Substitutions in a nanobody designed against a Vibrio cholerae DUF2787 protein

The target was a DUF2787 domain-containing protein from Vibrio cholerae.

Target sequence: MKSITFSPSILPISDSFTQEISEHLLDCPNLSSYRAVCMEFSCIREGALTHGYAPVGIILVKNLNKTWRVGRITQYAFHGKLGGLRHHVDFNFETKIVYTSFLGWLSMTSADTSRLESLTDIYQAWEAMFISCSQKSLFNKIQVKALAERG

Starting nanobody, numbered sequentially along the chain: QVQLVESGGGPVEAGGSLRLSCAASGRTGSIKYMAWFRQAPGKEREFLSVLNWSDGSASIADSVKGRFTMSRDPAKITVYLQMNGLKPEDTAVYYCAASSNSNKYVVLFAQFVADWGQGTQVTVSS

Structure prediction before any mutation:
Amino acid sequence: MKSITFSPSILPISDSFTQEISEHLLDCPNLSSYRAVCMEFSCIREGALTHGYAPVGIILVKNLNKTWRVGRITQYAFHGKLGGLRHHVDFNFETKIVYTSFLGWLSMTSADTSRLESLTDIYQAWEAMFISCSQKSLFNKIQVKALAERG
Amino acid sequence: QVQLVESGGGPVEAGGSLRLSCAASGRTGSIKYMAWFRQAPGKEREFLSVLNWSDGSASIADSVKGRFTMSRDPAKITVYLQMNGLKPEDTAVYYCAASSNSNKYVVLFAQFVADWGQGTQVTVSS
């Protein structure tokens, strides 16, 4: 059992994206015993986060049928002189709400067609950048952490 | 390849105005979007605005909406950033970027893939 199956998502998560993150999930010992994990992608140089490669957090949740779904994707930005972190984009698939630092809050279930098209375009642009950065090995620290058991 | 040259920066007093220019040259026929960013000391580059090259329409980041506007001169292959009501926190190096991607939002994530200019320094004194 060396493959990970993802269930469909309300945004167009590509096979390239799920393949990219699955590589790191398959290296996680005891993955089958977890109900949820957080993947953290970062760039650390000389013991500190670098300003050029703000972290990405991806929460994955196991469905009852043992497939996985993307629960949340957060890309941070550095803010302030000492590098405090703020959300740049936050795709929350559980609440179906997206935050962007440049357009504010958006709903994945909006009745406004033009806002939904913008949100789809924003997601696809973000995903393409993430895949490019990962393929260029710009993230040099990748961690998979078990989240607390949901009751 | 597209070459981008920003100009028009400099010192300015708080409350003042500046107009930045970014002239594009080289293989400019592929440009679909142009954008302005800034980078203050110790911070990541911050998106300010993006312009659709085909029709000149622009979107402005909420943090500067009402103070900054973006425009273009297609004959000179140049975009402008008009900055009014400048504050000391607007002190930064201002960068221009160009994208050939049909997805408008790629430039928002494009620190690794866009053509960038050298930047122009804006310093707002109190």

All structures and outcomes described here came from predictions, not from measurements.

1. The substitution Y105R, in the binder's CDR3 loop, scored far below the starting design, which remained the template, the best design so far. The tyrosine had rested against target F102, L103, S118, D121 and I122, whereas the arginine variant could not be placed reliably. A flexible, charged side chain was probably a poor replacement for a ring on this partly hydrophobic patch, even with an aspartate nearby.

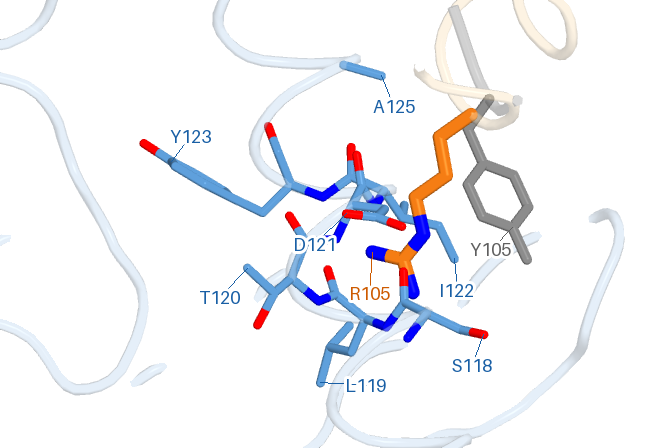
Y105R laid onto the earlier pose near target S118, D121 and I122, with the old side chain gray, the new one orange and target residues blue. Each close-up shows one of several predicted models, with close polar atoms joined by dashes; the text goes by what most predictions agree on, which may be fewer bonds.

2. With Y105A, predicted affinity was much lower, and no dependable binding mode emerged. Alanine cut the side chain back to a methyl group, presumably too little to cover target F102, L103 and I122 as the tyrosine had.

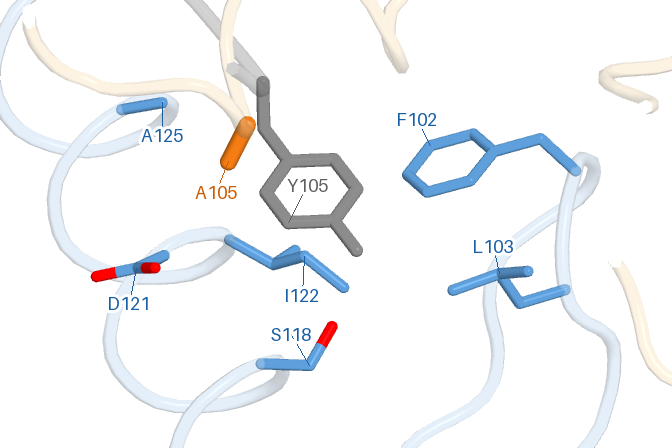
Y105A beside target F102, L103, S118, D121 and I122.

3. F109E, also in CDR3, made the modelled interaction far weaker. The phenylalanine had sat among target H88, V89, A125, W126 and M129. The variant's position was uncertain, but the cost of burying a carboxylate in such nonpolar surroundings was a likely cause.

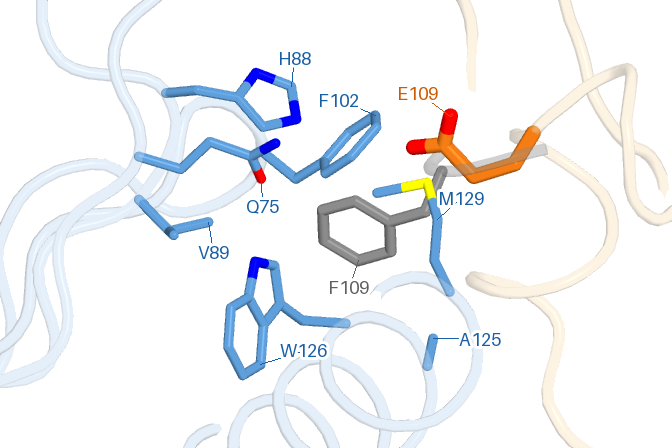
F109E among target H88, V89, A125, W126 and M129.

4. The milder substitution F109L was predicted to be very harmful, leaving no trustworthy pose. Leucine preserved hydrophobic character, so the site around target W126 and M129 seemed to need more than that, perhaps the size and flat face of a ring.

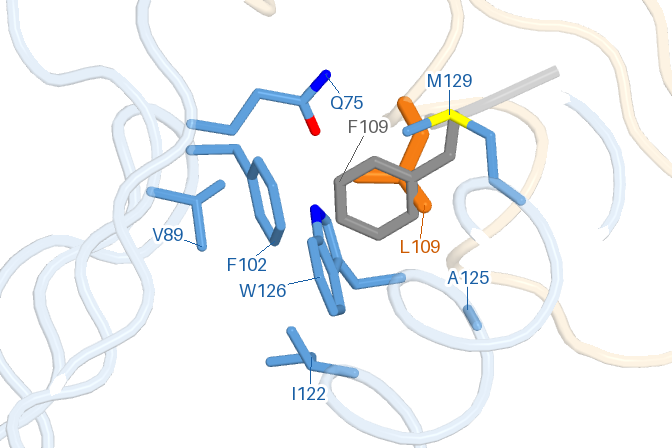
F109L with target V89, F102, W126 and M129.

5. N103S, in CDR3, scored below the template. The asparagine had lain against target D121 and hydrogen-bonded to its backbone. Serine may have been too short to make that bond, although the variant's structure was too uncertain to confirm this.

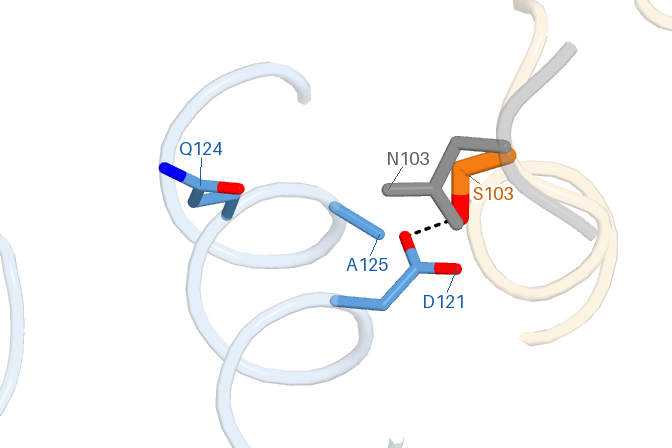
N103S near target D121, Q124 and A125.

6. Predicted affinity was higher with the CDR3 substitution F112L, and this variant became the template. Phenylalanine had touched target Y53 and M129; leucine touched A128 and M129 in a shifted pose, while binder Q111 gained contact with target C133. The smaller hydrophobic side chain may have let the loop settle better against this helix.

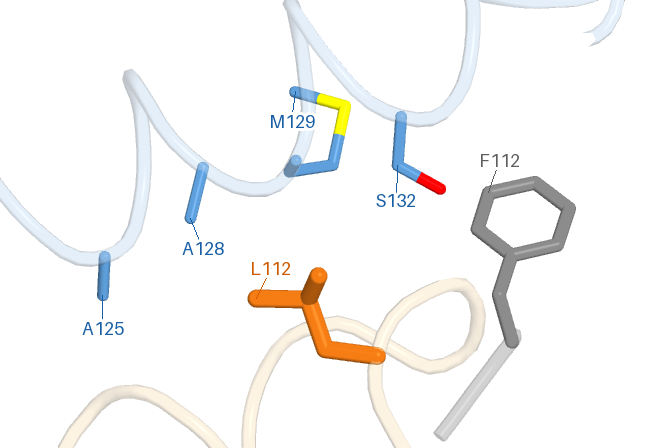
F112L near target A125, A128, M129 and S132, with the old binder laid onto the new pose.

7. L112P weakened the modelled interaction, so leucine stayed. Proline gave up target A128 and M129 and found no consistent partner. As the binder moved, its Q111 lost target M129 and C133, although its F109 gained H88, V89 and F102. Those gains apparently did not offset the lost helix contacts or proline's constraint on the backbone.

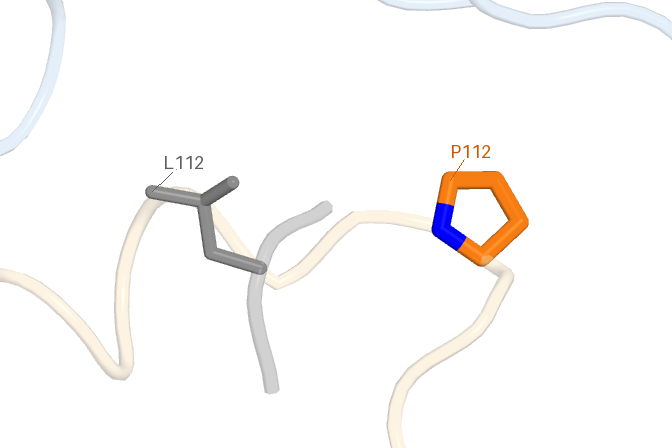
L112P, with the old binder laid onto the new pose.

8. V107M scored far above the template and was carried forward. Neither valine nor methionine at this CDR3 position made a lasting contact with the target, so direct packing did not explain the result. The pose changed, however: binder framework residues R38 and E46 gained hydrogen bonds to target H79, and binder A40 met target K81. The benefit was probably indirect, perhaps through the shape of the loop.

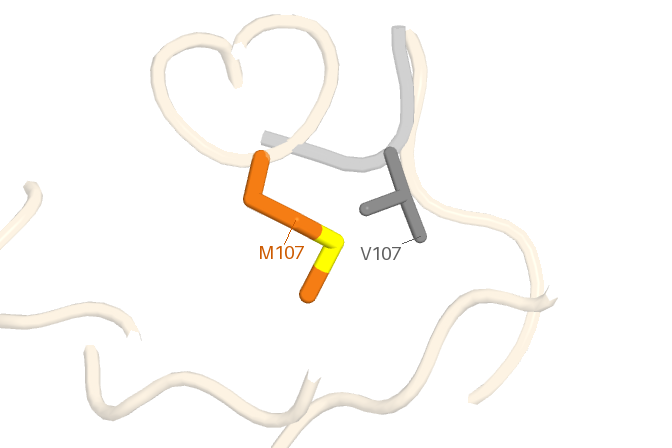
V107M, with no target residue close enough to be drawn.

9. N103H lowered predicted affinity sharply and was discarded. Histidine kept neither the packing nor the backbone hydrogen bond with target D121, and binder R38 and S63 lost their hydrogen bonds to target H79. Together with the serine result, this suggested that asparagine's particular reach and geometry mattered more than polarity alone.

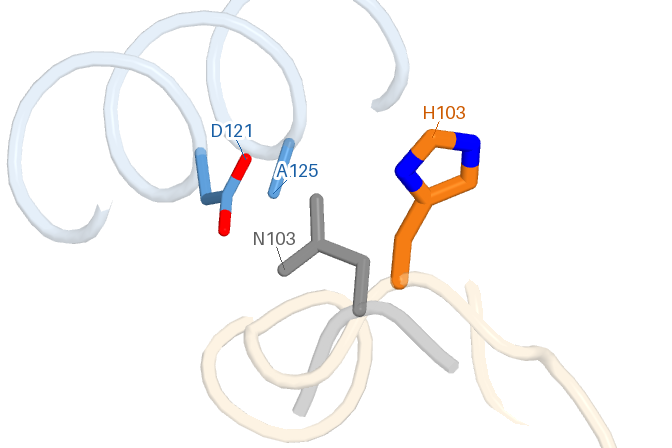
N103H beside target D121 and A125.

10. The modelled interaction became much weaker with Y105S. Serine still reached target D121 and I122, but not F102, L103 or S118. The binder also shifted, separating its R38, F47 and D62 from target H79, H88 and Y99, respectively. A hydroxyl without the ring seemed unable to hold the wider interface in place.

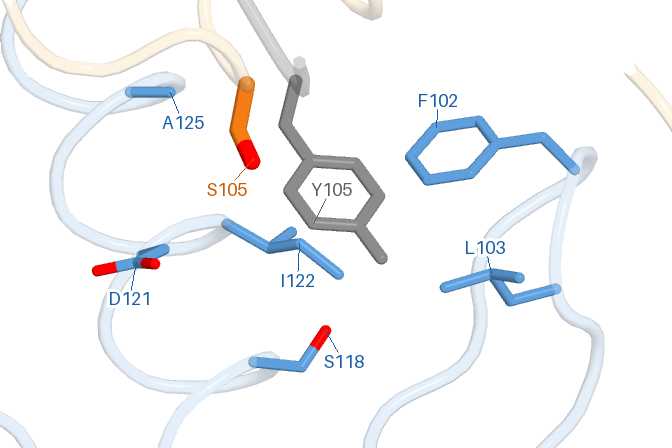
Y105S with target F102, L103, S118, D121 and I122.

11. Y105L fell far below the template and yielded no convincing arrangement of the complex. Leucine offered hydrophobic bulk, but it probably lacked the length and flatness with which tyrosine had bridged the target loop at F102 and L103 and the helix at S118, D121 and I122.

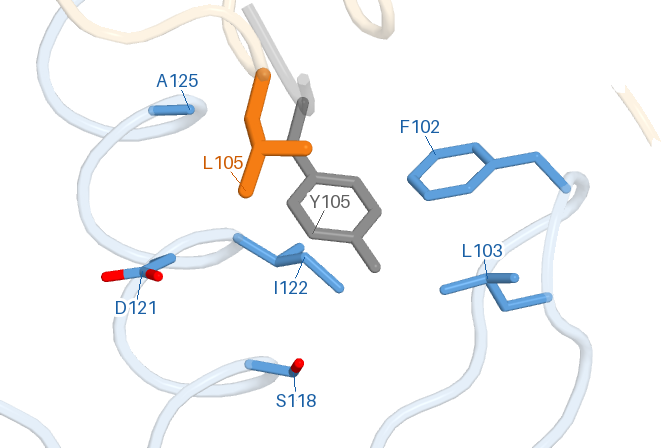
Y105L near target F102, L103, S118, D121 and I122.

12. L108V, in CDR3, was predicted to be helpful and joined F112L and V107M in the template. Valine kept the hydrogen bond from its backbone to target H88 and the packing against F102. It no longer packed against H88, and binder L112 lost target A128. These losses did not explain the improvement; possibly the compact, beta-branched side chain suited the loop's conformation better.

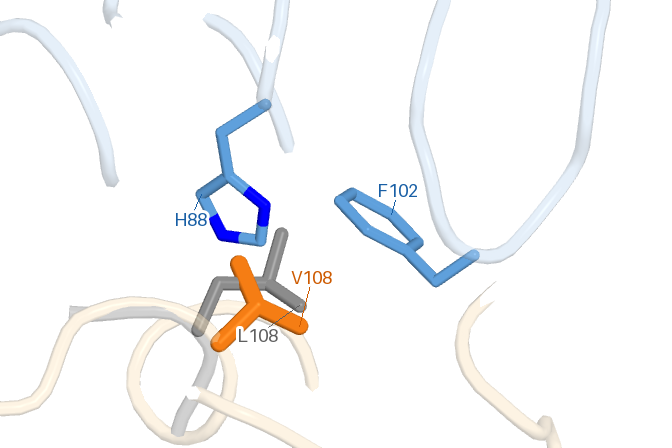
L108V beside target H88 and F102.

13. With F109Q, predicted affinity was far lower. Glutamine hydrogen-bonded to the backbone of target A125 and still touched M129, but abandoned H88, V89 and W126. In the altered pose, binder A40 lost target K81, and binder E44 lost target Y53 and A54. The new hydrogen bond was apparently a poor trade for a well-fitted ring, in keeping with the glutamate and leucine rounds.

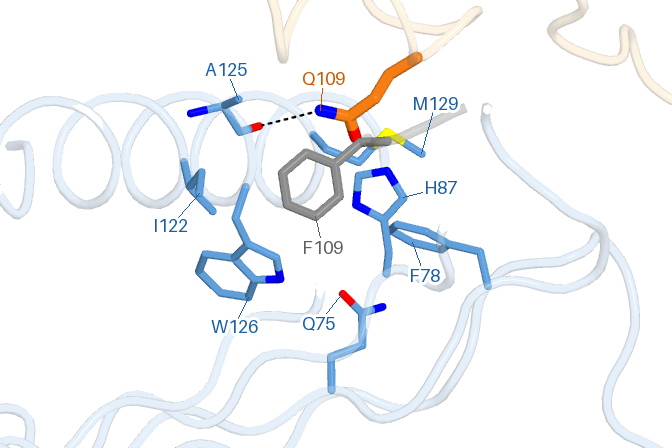
F109Q among target Q75, F78, A125, W126 and M129.

14. Y105D was predicted to be severely harmful, and the variant's placement could not be trusted. Aspartate removed the ring that had covered target F102, L103 and I122. Repulsion from target D121 might have added to the damage, but the missing ring was the feature shared by every variant at this position.

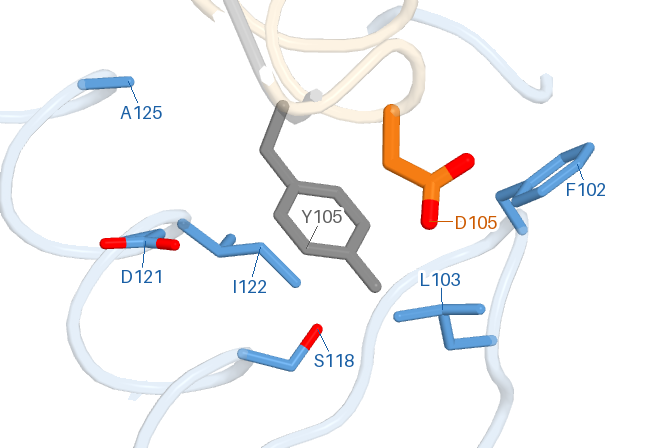
Y105D with target F102, L103, S118, D121 and I122.

15. V106F, in CDR3, was predicted to be harmless, scoring about level with the template, and was not adopted. Valine had only grazed target A125, whereas phenylalanine leaned on A125 and A128, and binder L112 regained target A128. Added contact did not by itself raise predicted affinity.

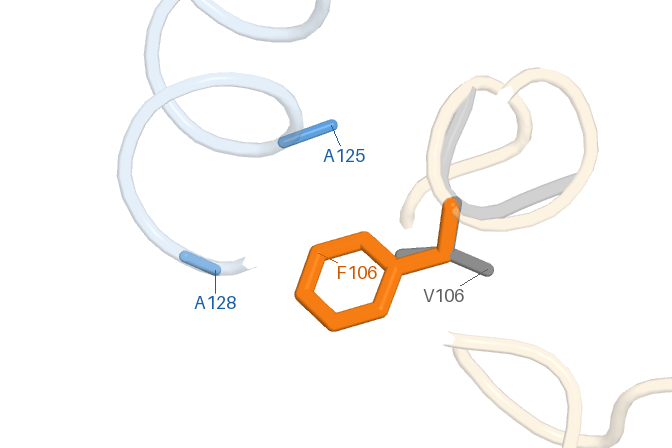
V106F next to target A125 and A128.

The best design overall carried F112L, V107M and L108V. It scored far above the start, and its interface was predicted with confidence.

Final sequence: QVQLVESGGGPVEAGGSLRLSCAASGRTGSIKYMAWFRQAPGKEREFLSVLNWSDGSASIADSVKGRFTMSRDPAKITVYLQMNGLKPEDTAVYYCAASSNSNKYVMVFAQLVADWGQGTQVTVSS

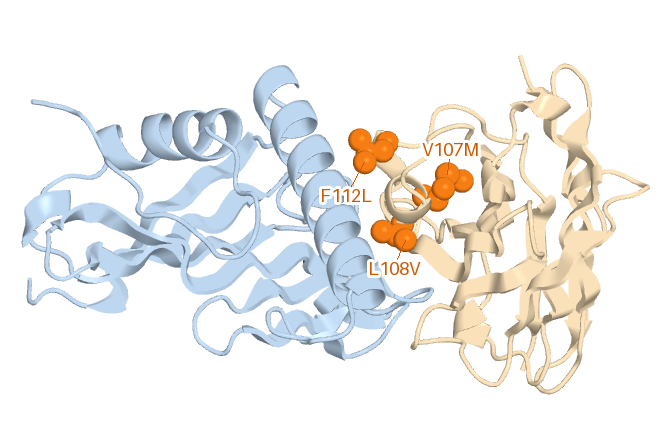
The final complex, with the target pale blue, the binder pale orange and the side chains from V107M, L108V and F112L as orange spheres.

The predictions favored a binder anchored by aromatic side chains in CDR3. Binder Y105 covered target F102, L103, S118, D121 and I122, and binder F109 filled the site formed by target H88, V89, A125, W126 and M129. Beside these anchors, they favored asparagine at binder position 103, hydrogen-bonded to the backbone of target D121.

Improvement came from aliphatic side chains around the anchors: valine at 108 against target F102, leucine at 112 against target A125 and M129, and methionine at 107, which seemed to act indirectly. The framework broadened the modelled interface, with binder E44 on target Y53, A54 and F78, binder E46 on target H79, binder F47 on target H88 and F102, and binder D62 on target Y99 and S101, although no round tested these positions.

The predictions disfavored small, polar, charged or aliphatic replacements for binder Y105, glutamate, glutamine or leucine at 109, serine or histidine at 103, and proline at 112, while extra bulk at 106 brought no clear benefit. They favored keeping the rings and the asparagine, and adjusting the size and shape of their hydrophobic neighbors.